Interviewer: A methionine lies on a strand of our target, a DUF1579 domain-containing protein, with a phenylalanine in the loop just beyond it.

The target sequence is MAQDHLAASSPLPEHARLSAFAGEWDGEEMVFPSRWTAGGPATSRTVARMDLNGFYLIQDSVQMRDGKQVFATHGLFTYDRDDRTYKLFWYDSLGYTPPSPASGGWVGNTLTLVRGSLRGNARHVYEIINEDSYSLKIQFSPDAEGWADVLTGVYRRIH

The starting design, an 86-residue helical minibinder, is GESEEERRRRKREEAKEEVKKLFESLAKKYPGLSDAFTTFLDEAYDSMVDYVANSSPESRERFIRQFKRFVERLAEAERERAERRR

This is the structural model for those sequences.
């Protein structure tokens, strides 16, 4: 008697850990000025869910300033079993083609994901504060030696 | 009279004082905030000064109000972090 099919794979604990970000979130953000933006305070609404059999966290966020949408993102988080890192595929409303995912992992309650490119290095730093709040820093470094904030945010779960 | 360069310099110095007063007010309102909060204020300082020096009174008031709300959320997050560490 032989089994002639492969068993369906199941999500790992590493995939399940991403569920900490699932839900609907109200954000207070600070965007730092740069060549591309004047910066300033903003608010956001984020909706995220575990999907695709629990292998992915699908995250959609909208940033508001003065009651108007000024930026939006679509992110796919997962854990890559082959290289044992977390991945973030990040798309935005500025129309840039994403070159590659950011990758990284957890240290304590902080998930850090880094992406390099010809234009420099971007880093997303998520900290779980408790079950109802997390913070985010998005940072840039031309050489990965020193990091400057581009965005800082604090997010609270909407019930 | 005052040259354009002298006017720009004066407005920037006035903005520095206004931002300093704002940060002192926030520090008084939220005593005992963490190094992360202090680091954030240090990183935001130059941007705040530039904005205040170059914005209208109405835009400045709106910006300061929004910044205070953001700082309130940071302070709440910091208290929640302290509760986690206990």
């Amino acid at each position: 008697m032989a089994q002639d099919h492969l068993a369906a794979s199941s999500p790992l604990p590493e995939h399940a850990r991403l569920s900490a970000f699932a839900g609907e979130w109200d954000g207070e953000e600070m965007v730092f000025p740069s060549r591309w933006t004047a910066g300033g305070p903003a608010t956001s609404r984020t909706v995220a869910r575990m999907d695709l059999n629990g292998f992915y966290l699908i995250q959609d966020s909208v940033q508001m300033r003065d009651g108007k949408q000024v930026f939006a993102t679509h992110g796919l988080f997962t854990y890559d079993r082959d290289d044992r890192t977390y991945k973030l595929f990040w798309y935005d409303s500025l129309g840039y083609t994403p070159p590659s995912p950011a990758s990284g992992g957890w240290v304590g309650n902080t998930l850090t994901l880094v992406r390099g490119s010809l234009r420099g290095n971007a880093r997303h730093v998520y900290e779980i504060i408790n079950e109802d709040s997390y913070s985010l820093k998005i940072q840039f470094s031309p050489d990965a030696e020193g990091w400057a904030d581009v965005l800082t945010g604090v997010y609270r779960r909407i019930h | 009279g005052e040259s354009e360069e002298e006017r720009r310099r004066r407005k920037r110095e006035e903005a520095k004082e206004e931002v300093k007063k704002l940060f002192e007010s926030l520090a008084k309102k939220y005593p005992g905030l963490s190094d992360a909060f202090t680091t954030f204020l240090d990183e935001a300082y130059d941007s705040m000064v530039d904005y205040v020096a170059n914005s209208s009174p109405e835009s400045r008031e709106r910006f300061i109000r929004q910044f205070k709300r953001f700082v309130e959320r940071l302070a709440e997050a910091e208290r929640e972090r302290a509760e986690r560490r206990r």

What is the evidence here?

Designer: Every structure and outcome is computed, with no experiment to confirm it. The binder's second and third helices face that methionine, Met30, and its surroundings.

Interviewer: Could p.Phe67Met, in the third helix, strengthen binding?

Designer: Yes, the prediction improves, and this becomes the current lead. Phe67 rests against the target's Met30. The flexible methionine keeps that contact and adds Pro41, perhaps by fitting between them better. Binder Tyr51 also gains a hydrogen bond to target Asp66.

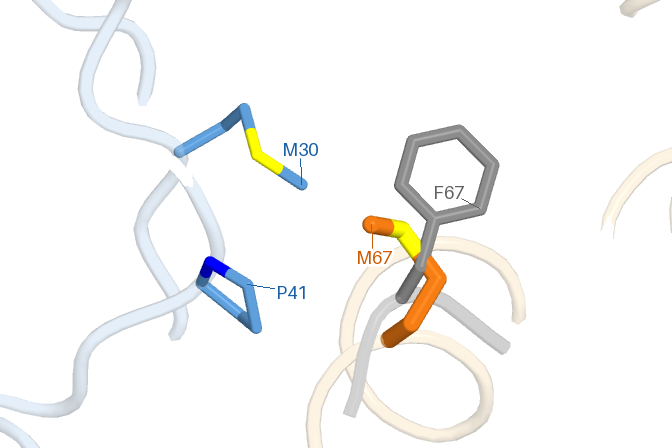
Here p.Phe67Met appears beside target Met30 and Pro41, with the old side chain gray, the new one orange and target residues blue. In every panel, a dashed line is a polar contact in that particular model; the text counts only contacts that most of the models share.

Interviewer: Is binding diminished by p.Glu43Ile with p.Ser47Trp, in the second helix?

Designer: Yes, predicted binding falls sharply. Glu43 grazes the target's Phe32 and Pro33, and Ser47 lies against Pro33. The variant cannot be placed reliably. Tryptophan may crowd that loop, but the two effects are inseparable.

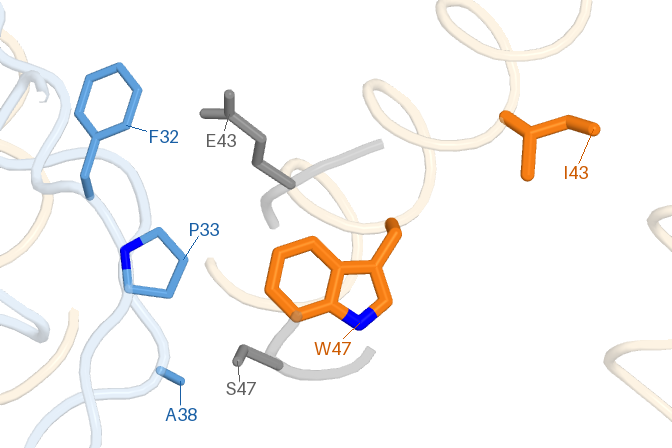
The replacements p.Glu43Ile and p.Ser47Trp appear near target Phe32, Pro33 and Ala38.

Interviewer: Should p.Ser47Met with p.Phe70Thr enhance or reduce affinity?

Designer: They are expected to reduce it greatly. Ser47 adjoins target Pro33, while Phe70, in the third helix, covers Glu28, Glu29 and Met30. No dependable binding geometry emerges, and either replacement could be responsible.

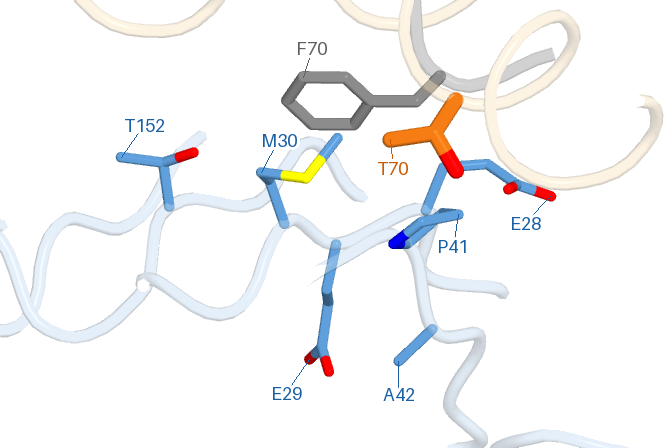
This view shows p.Phe70Thr with target Glu28, Glu29 and Met30.

Interviewer: Which way does affinity move with p.Phe70Thr alone?

Designer: Steeply downward in the prediction, again with an uncertain placement. This replacement is damaging enough by itself, probably because threonine is too short to cover the target strand as the ring does.

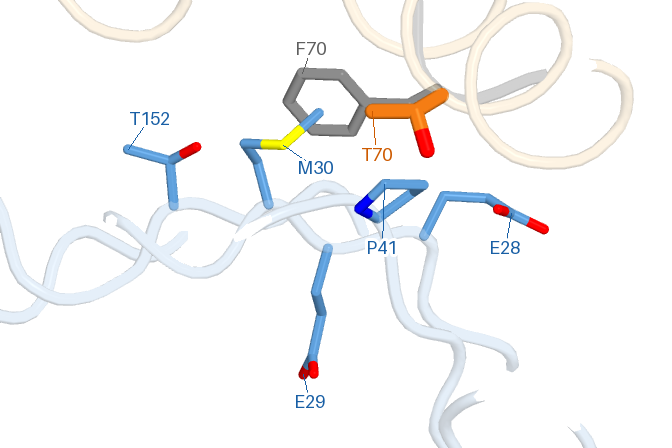
The replacement p.Phe70Thr is drawn against target Glu28, Glu29, Met30 and Thr152.

Interviewer: Does the neighboring p.Arg69Asn gain or lose affinity against the current lead?

Designer: It loses predicted affinity. Arg69 lies along target Glu28 and forms a salt bridge with it. The variant's position is unresolved, but a short, neutral asparagine cannot supply that charge pairing.

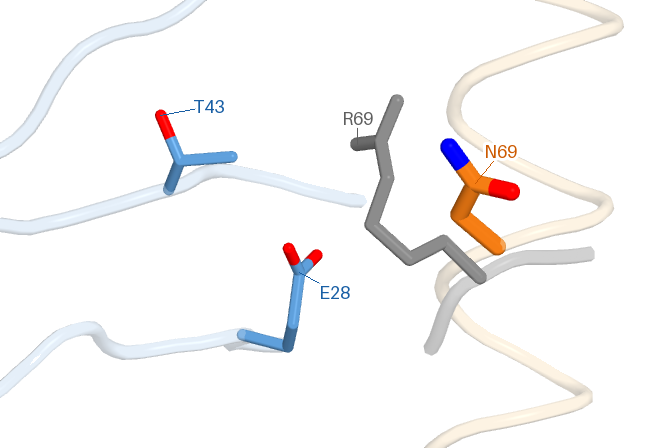
Here p.Arg69Asn appears near target Glu28 and Thr43.

Interviewer: Could p.Arg73Ala, a turn further along, boost binding?

Designer: Yes, modelled binding rises, and we keep it. Arg73 pairs with target Asp26 and touches Glu28, Val154 and Arg156. Alanine retains only Glu28, and binder Tyr51 and Arg62 lose contacts with target Asp66. Those losses don't explain a gain, though relief from crowding or repulsion near Arg156 might.

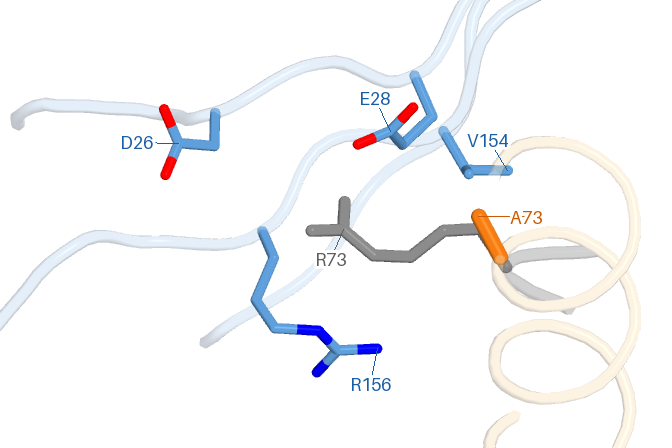
This view shows p.Arg73Ala among target Asp26, Glu28, Val154 and Arg156.

Interviewer: Does p.Ala73Met weaken binding?

Designer: Yes, greatly, by prediction. Methionine adds target Arg156 to alanine's Glu28 contact, and the Asp66 contacts return. Since it is uncharged, bulk looks a likelier problem here than charge alone. Ala73 stays.

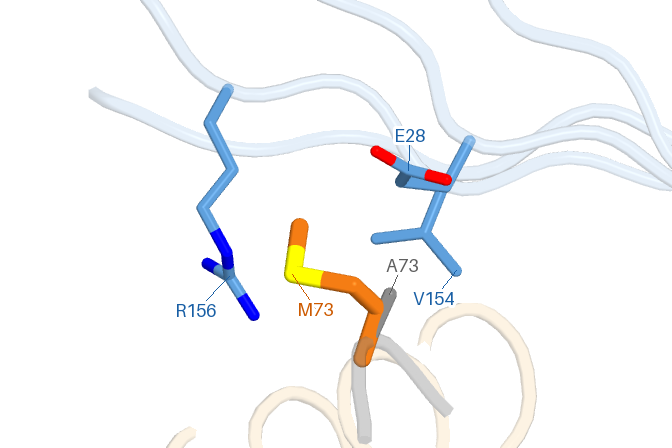
The replacement p.Ala73Met is drawn with target Glu28, Val154 and Arg156.

Interviewer: Is p.Ser47Gly with p.Gln66Gly expected to raise or lower affinity?

Designer: To raise it, and both join the current lead. Ser47 meets target Pro33 and Ala38, and Gln66 meets Pro41, whereas the glycines only brush them. Meanwhile binder Tyr51 reaches Ala38, Arg62 reaches Asp66 and Phe63 reaches Gly40. Smaller residues may let the helices settle closer, though neither earns separate credit.

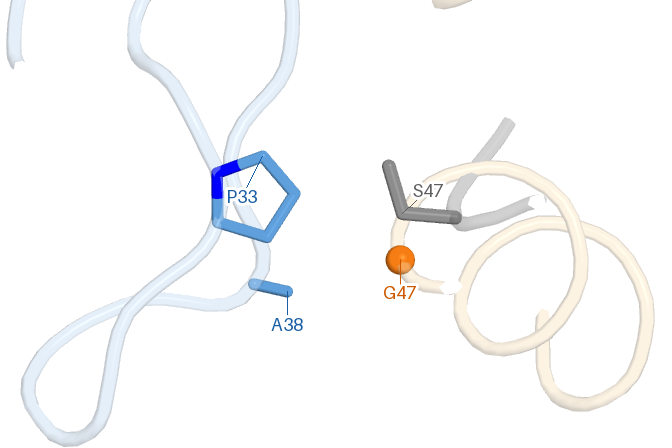
Here p.Ser47Gly appears beside target Pro33 and Ala38.

Interviewer: Where does affinity go with p.Gly66Trp and p.Ala73Arg?

Designer: Far downward in the prediction, with no trustworthy arrangement of the complex. Gly66 skims target Pro41 and Ala73 touches Glu28. Both replacements put bulk where small residues have been favored, so either may obstruct the fit.

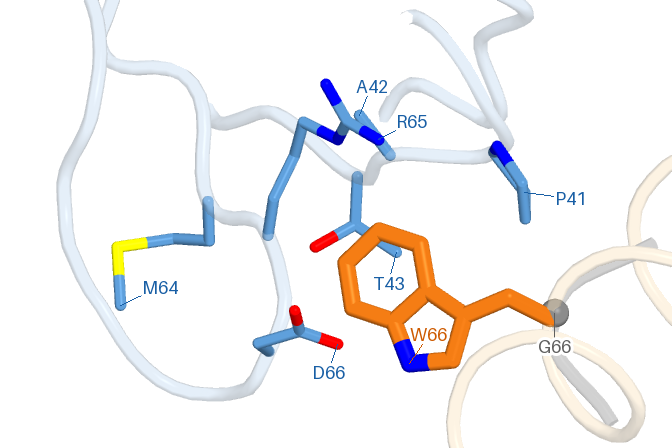
This view shows p.Gly66Trp near target Pro41, Ala42 and Thr43.

Interviewer: Does p.Phe40Leu with p.Phe70Tyr gain or lose affinity?

Designer: The pair gains predicted affinity and is carried forward. In the second helix, Leu40 keeps the phenylalanine's contacts with target Met30 and Phe32. Tyr70 gives up Glu28 but still covers Glu29 and Met30, and turns a contact with Thr152 into a hydrogen bond. Binder Thr39 picks up Phe32, while Phe63 leaves Gly40. The hydroxyl plausibly helps, but its effect isn't isolated.

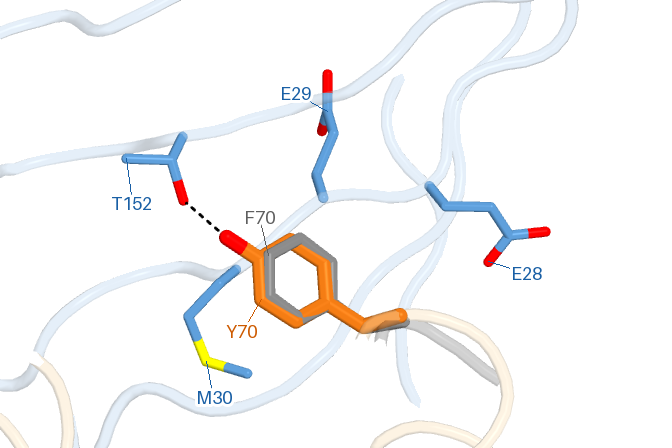
The replacement p.Phe70Tyr is drawn with target Glu28, Glu29, Met30 and Thr152.

Interviewer: Could p.Glu43Arg with p.Ala73Leu improve binding?

Designer: No, predicted binding declines. Glu43 touches target Phe32 and hydrogen-bonds to the backbone of Asp149, close to its negative charge. Arginine keeps both contacts, removes the like charge and adds Ala148. Leu73 extends beyond Glu28 to Val154 and Arg156. Bulk at 73 is again suspect, and could mask a benefit from Arg43.

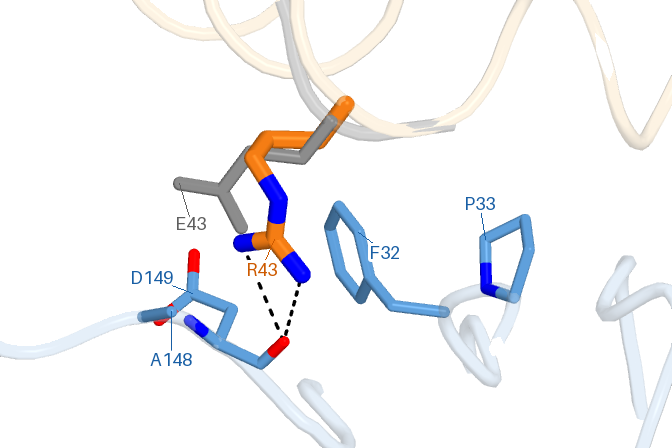
Here p.Glu43Arg appears among target Phe32, Ala148 and Asp149.

Interviewer: Is binding reduced by p.Met48Gln with p.Glu80Arg?

Designer: Yes, severely in the prediction, and the binder's placement becomes doubtful. Met48, in the second helix, touches target Met30. Glu80, in the third, hydrogen-bonds to Ser133 and pairs with Arg156. Glutamine makes a greasy contact polar, and arginine would face another positive charge. Either could hurt.

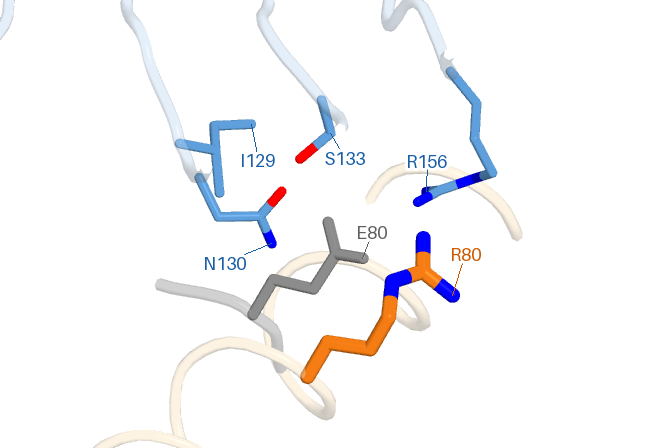
This view shows p.Glu80Arg near target Ser133 and Arg156.

Interviewer: Should p.Glu43Gln with p.Phe63Tyr enhance or reduce affinity?

Designer: They are expected to enhance it, and the current lead takes both. Gln43 preserves the Phe32 contact and backbone hydrogen bond, and nestles against target Ala148 and Asp149 without the like charge. In the third helix, Tyr63 adds Gly40 to the phenylalanine's Pro41 contact, although binder Tyr51 loses Ala38. Less repulsion and broader ring contact may both contribute.

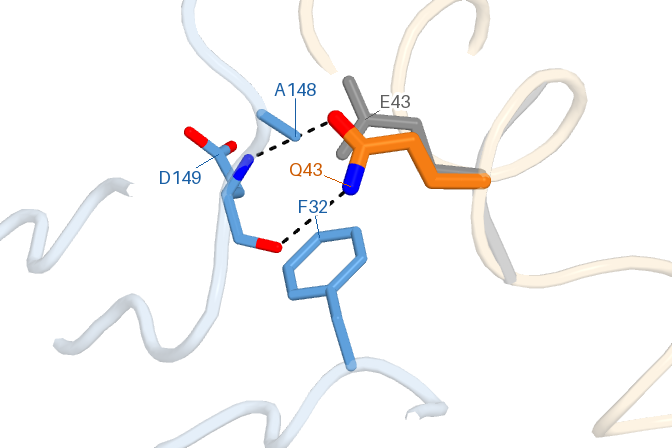
The replacement p.Glu43Gln is drawn with target Phe32, Ala148 and Asp149.

Interviewer: Which direction does p.Gly66Ile take affinity?

Designer: Sharply downward, as modelled. Glycine only just reaches target Pro41, and with isoleucine no credible complex emerges. This single replacement suggests there is little room for a bulky side chain here.

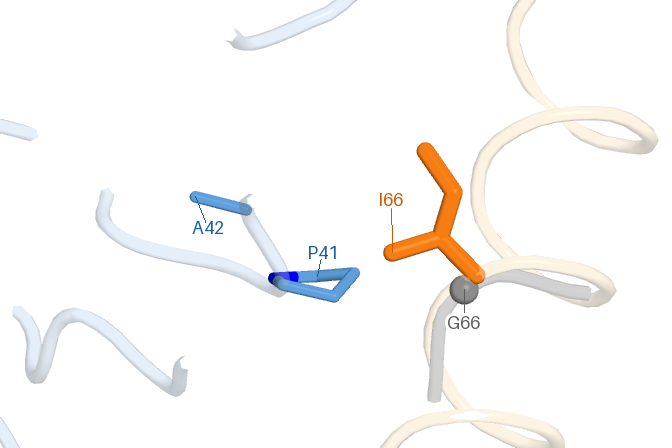
Here p.Gly66Ile appears beside target Pro41 and Ala42.

Interviewer: Does p.Met67Val gain or lose affinity?

Designer: Neither; predicted affinity is about level, so Met67 stays. The shorter valine keeps target Pro41 but loses Met30. Binder Met48 now touches Met30, which may compensate.

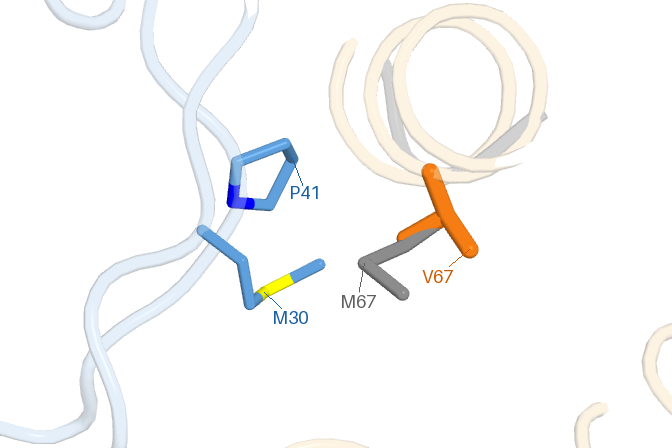
This view shows p.Met67Val with target Met30 and Pro41.

Interviewer: Which design is best overall?

Designer: The one combining p.Phe40Leu, p.Glu43Gln, p.Ser47Gly, p.Phe63Tyr, p.Gln66Gly, p.Phe67Met, p.Phe70Tyr and p.Arg73Ala. Its modelled interface is confident, and its predicted binding is far better than at the start.

Its sequence is GESEEERRRRKREEAKEEVKKLFESLAKKYPGLSDAFTTLLDQAYDGMVDYVANSSPESRERYIRGMKRYVEALAEAERERAERRR

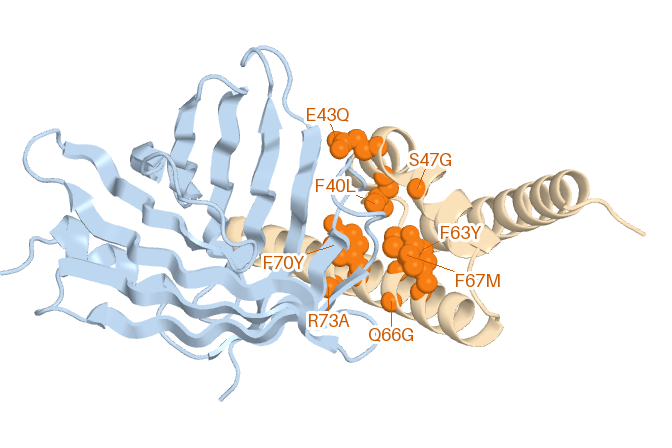
The final complex shows the target in pale blue and the binder in pale orange, with side chains that differ from the start as orange spheres.

Interviewer: What does this target want from a binder?

Designer: The predictions favor nonpolar cover for the target's Met30, Phe32 and Pro41, supplied by binder Leu40, Met67 and aromatic rings at 63 and 70. Valine also serves at 67. Tyr70 adds a hydrogen bond to target Thr152, and neutral Gln43 suits the backbone of Asp149.

Around that core, they favor complementary charges: binder Arg69 with target Glu28, and Glu80 with Arg156. Binder Arg62 pairs with Asp66, and Arg81 and Arg84 with Glu127, though no round tests those.

They also favor small residues at binder positions 66 and 73, and probably 47. Avoid bulk there, removing the ring at 70, or breaking the salt bridge at 69, and be wary of a positive charge at 80.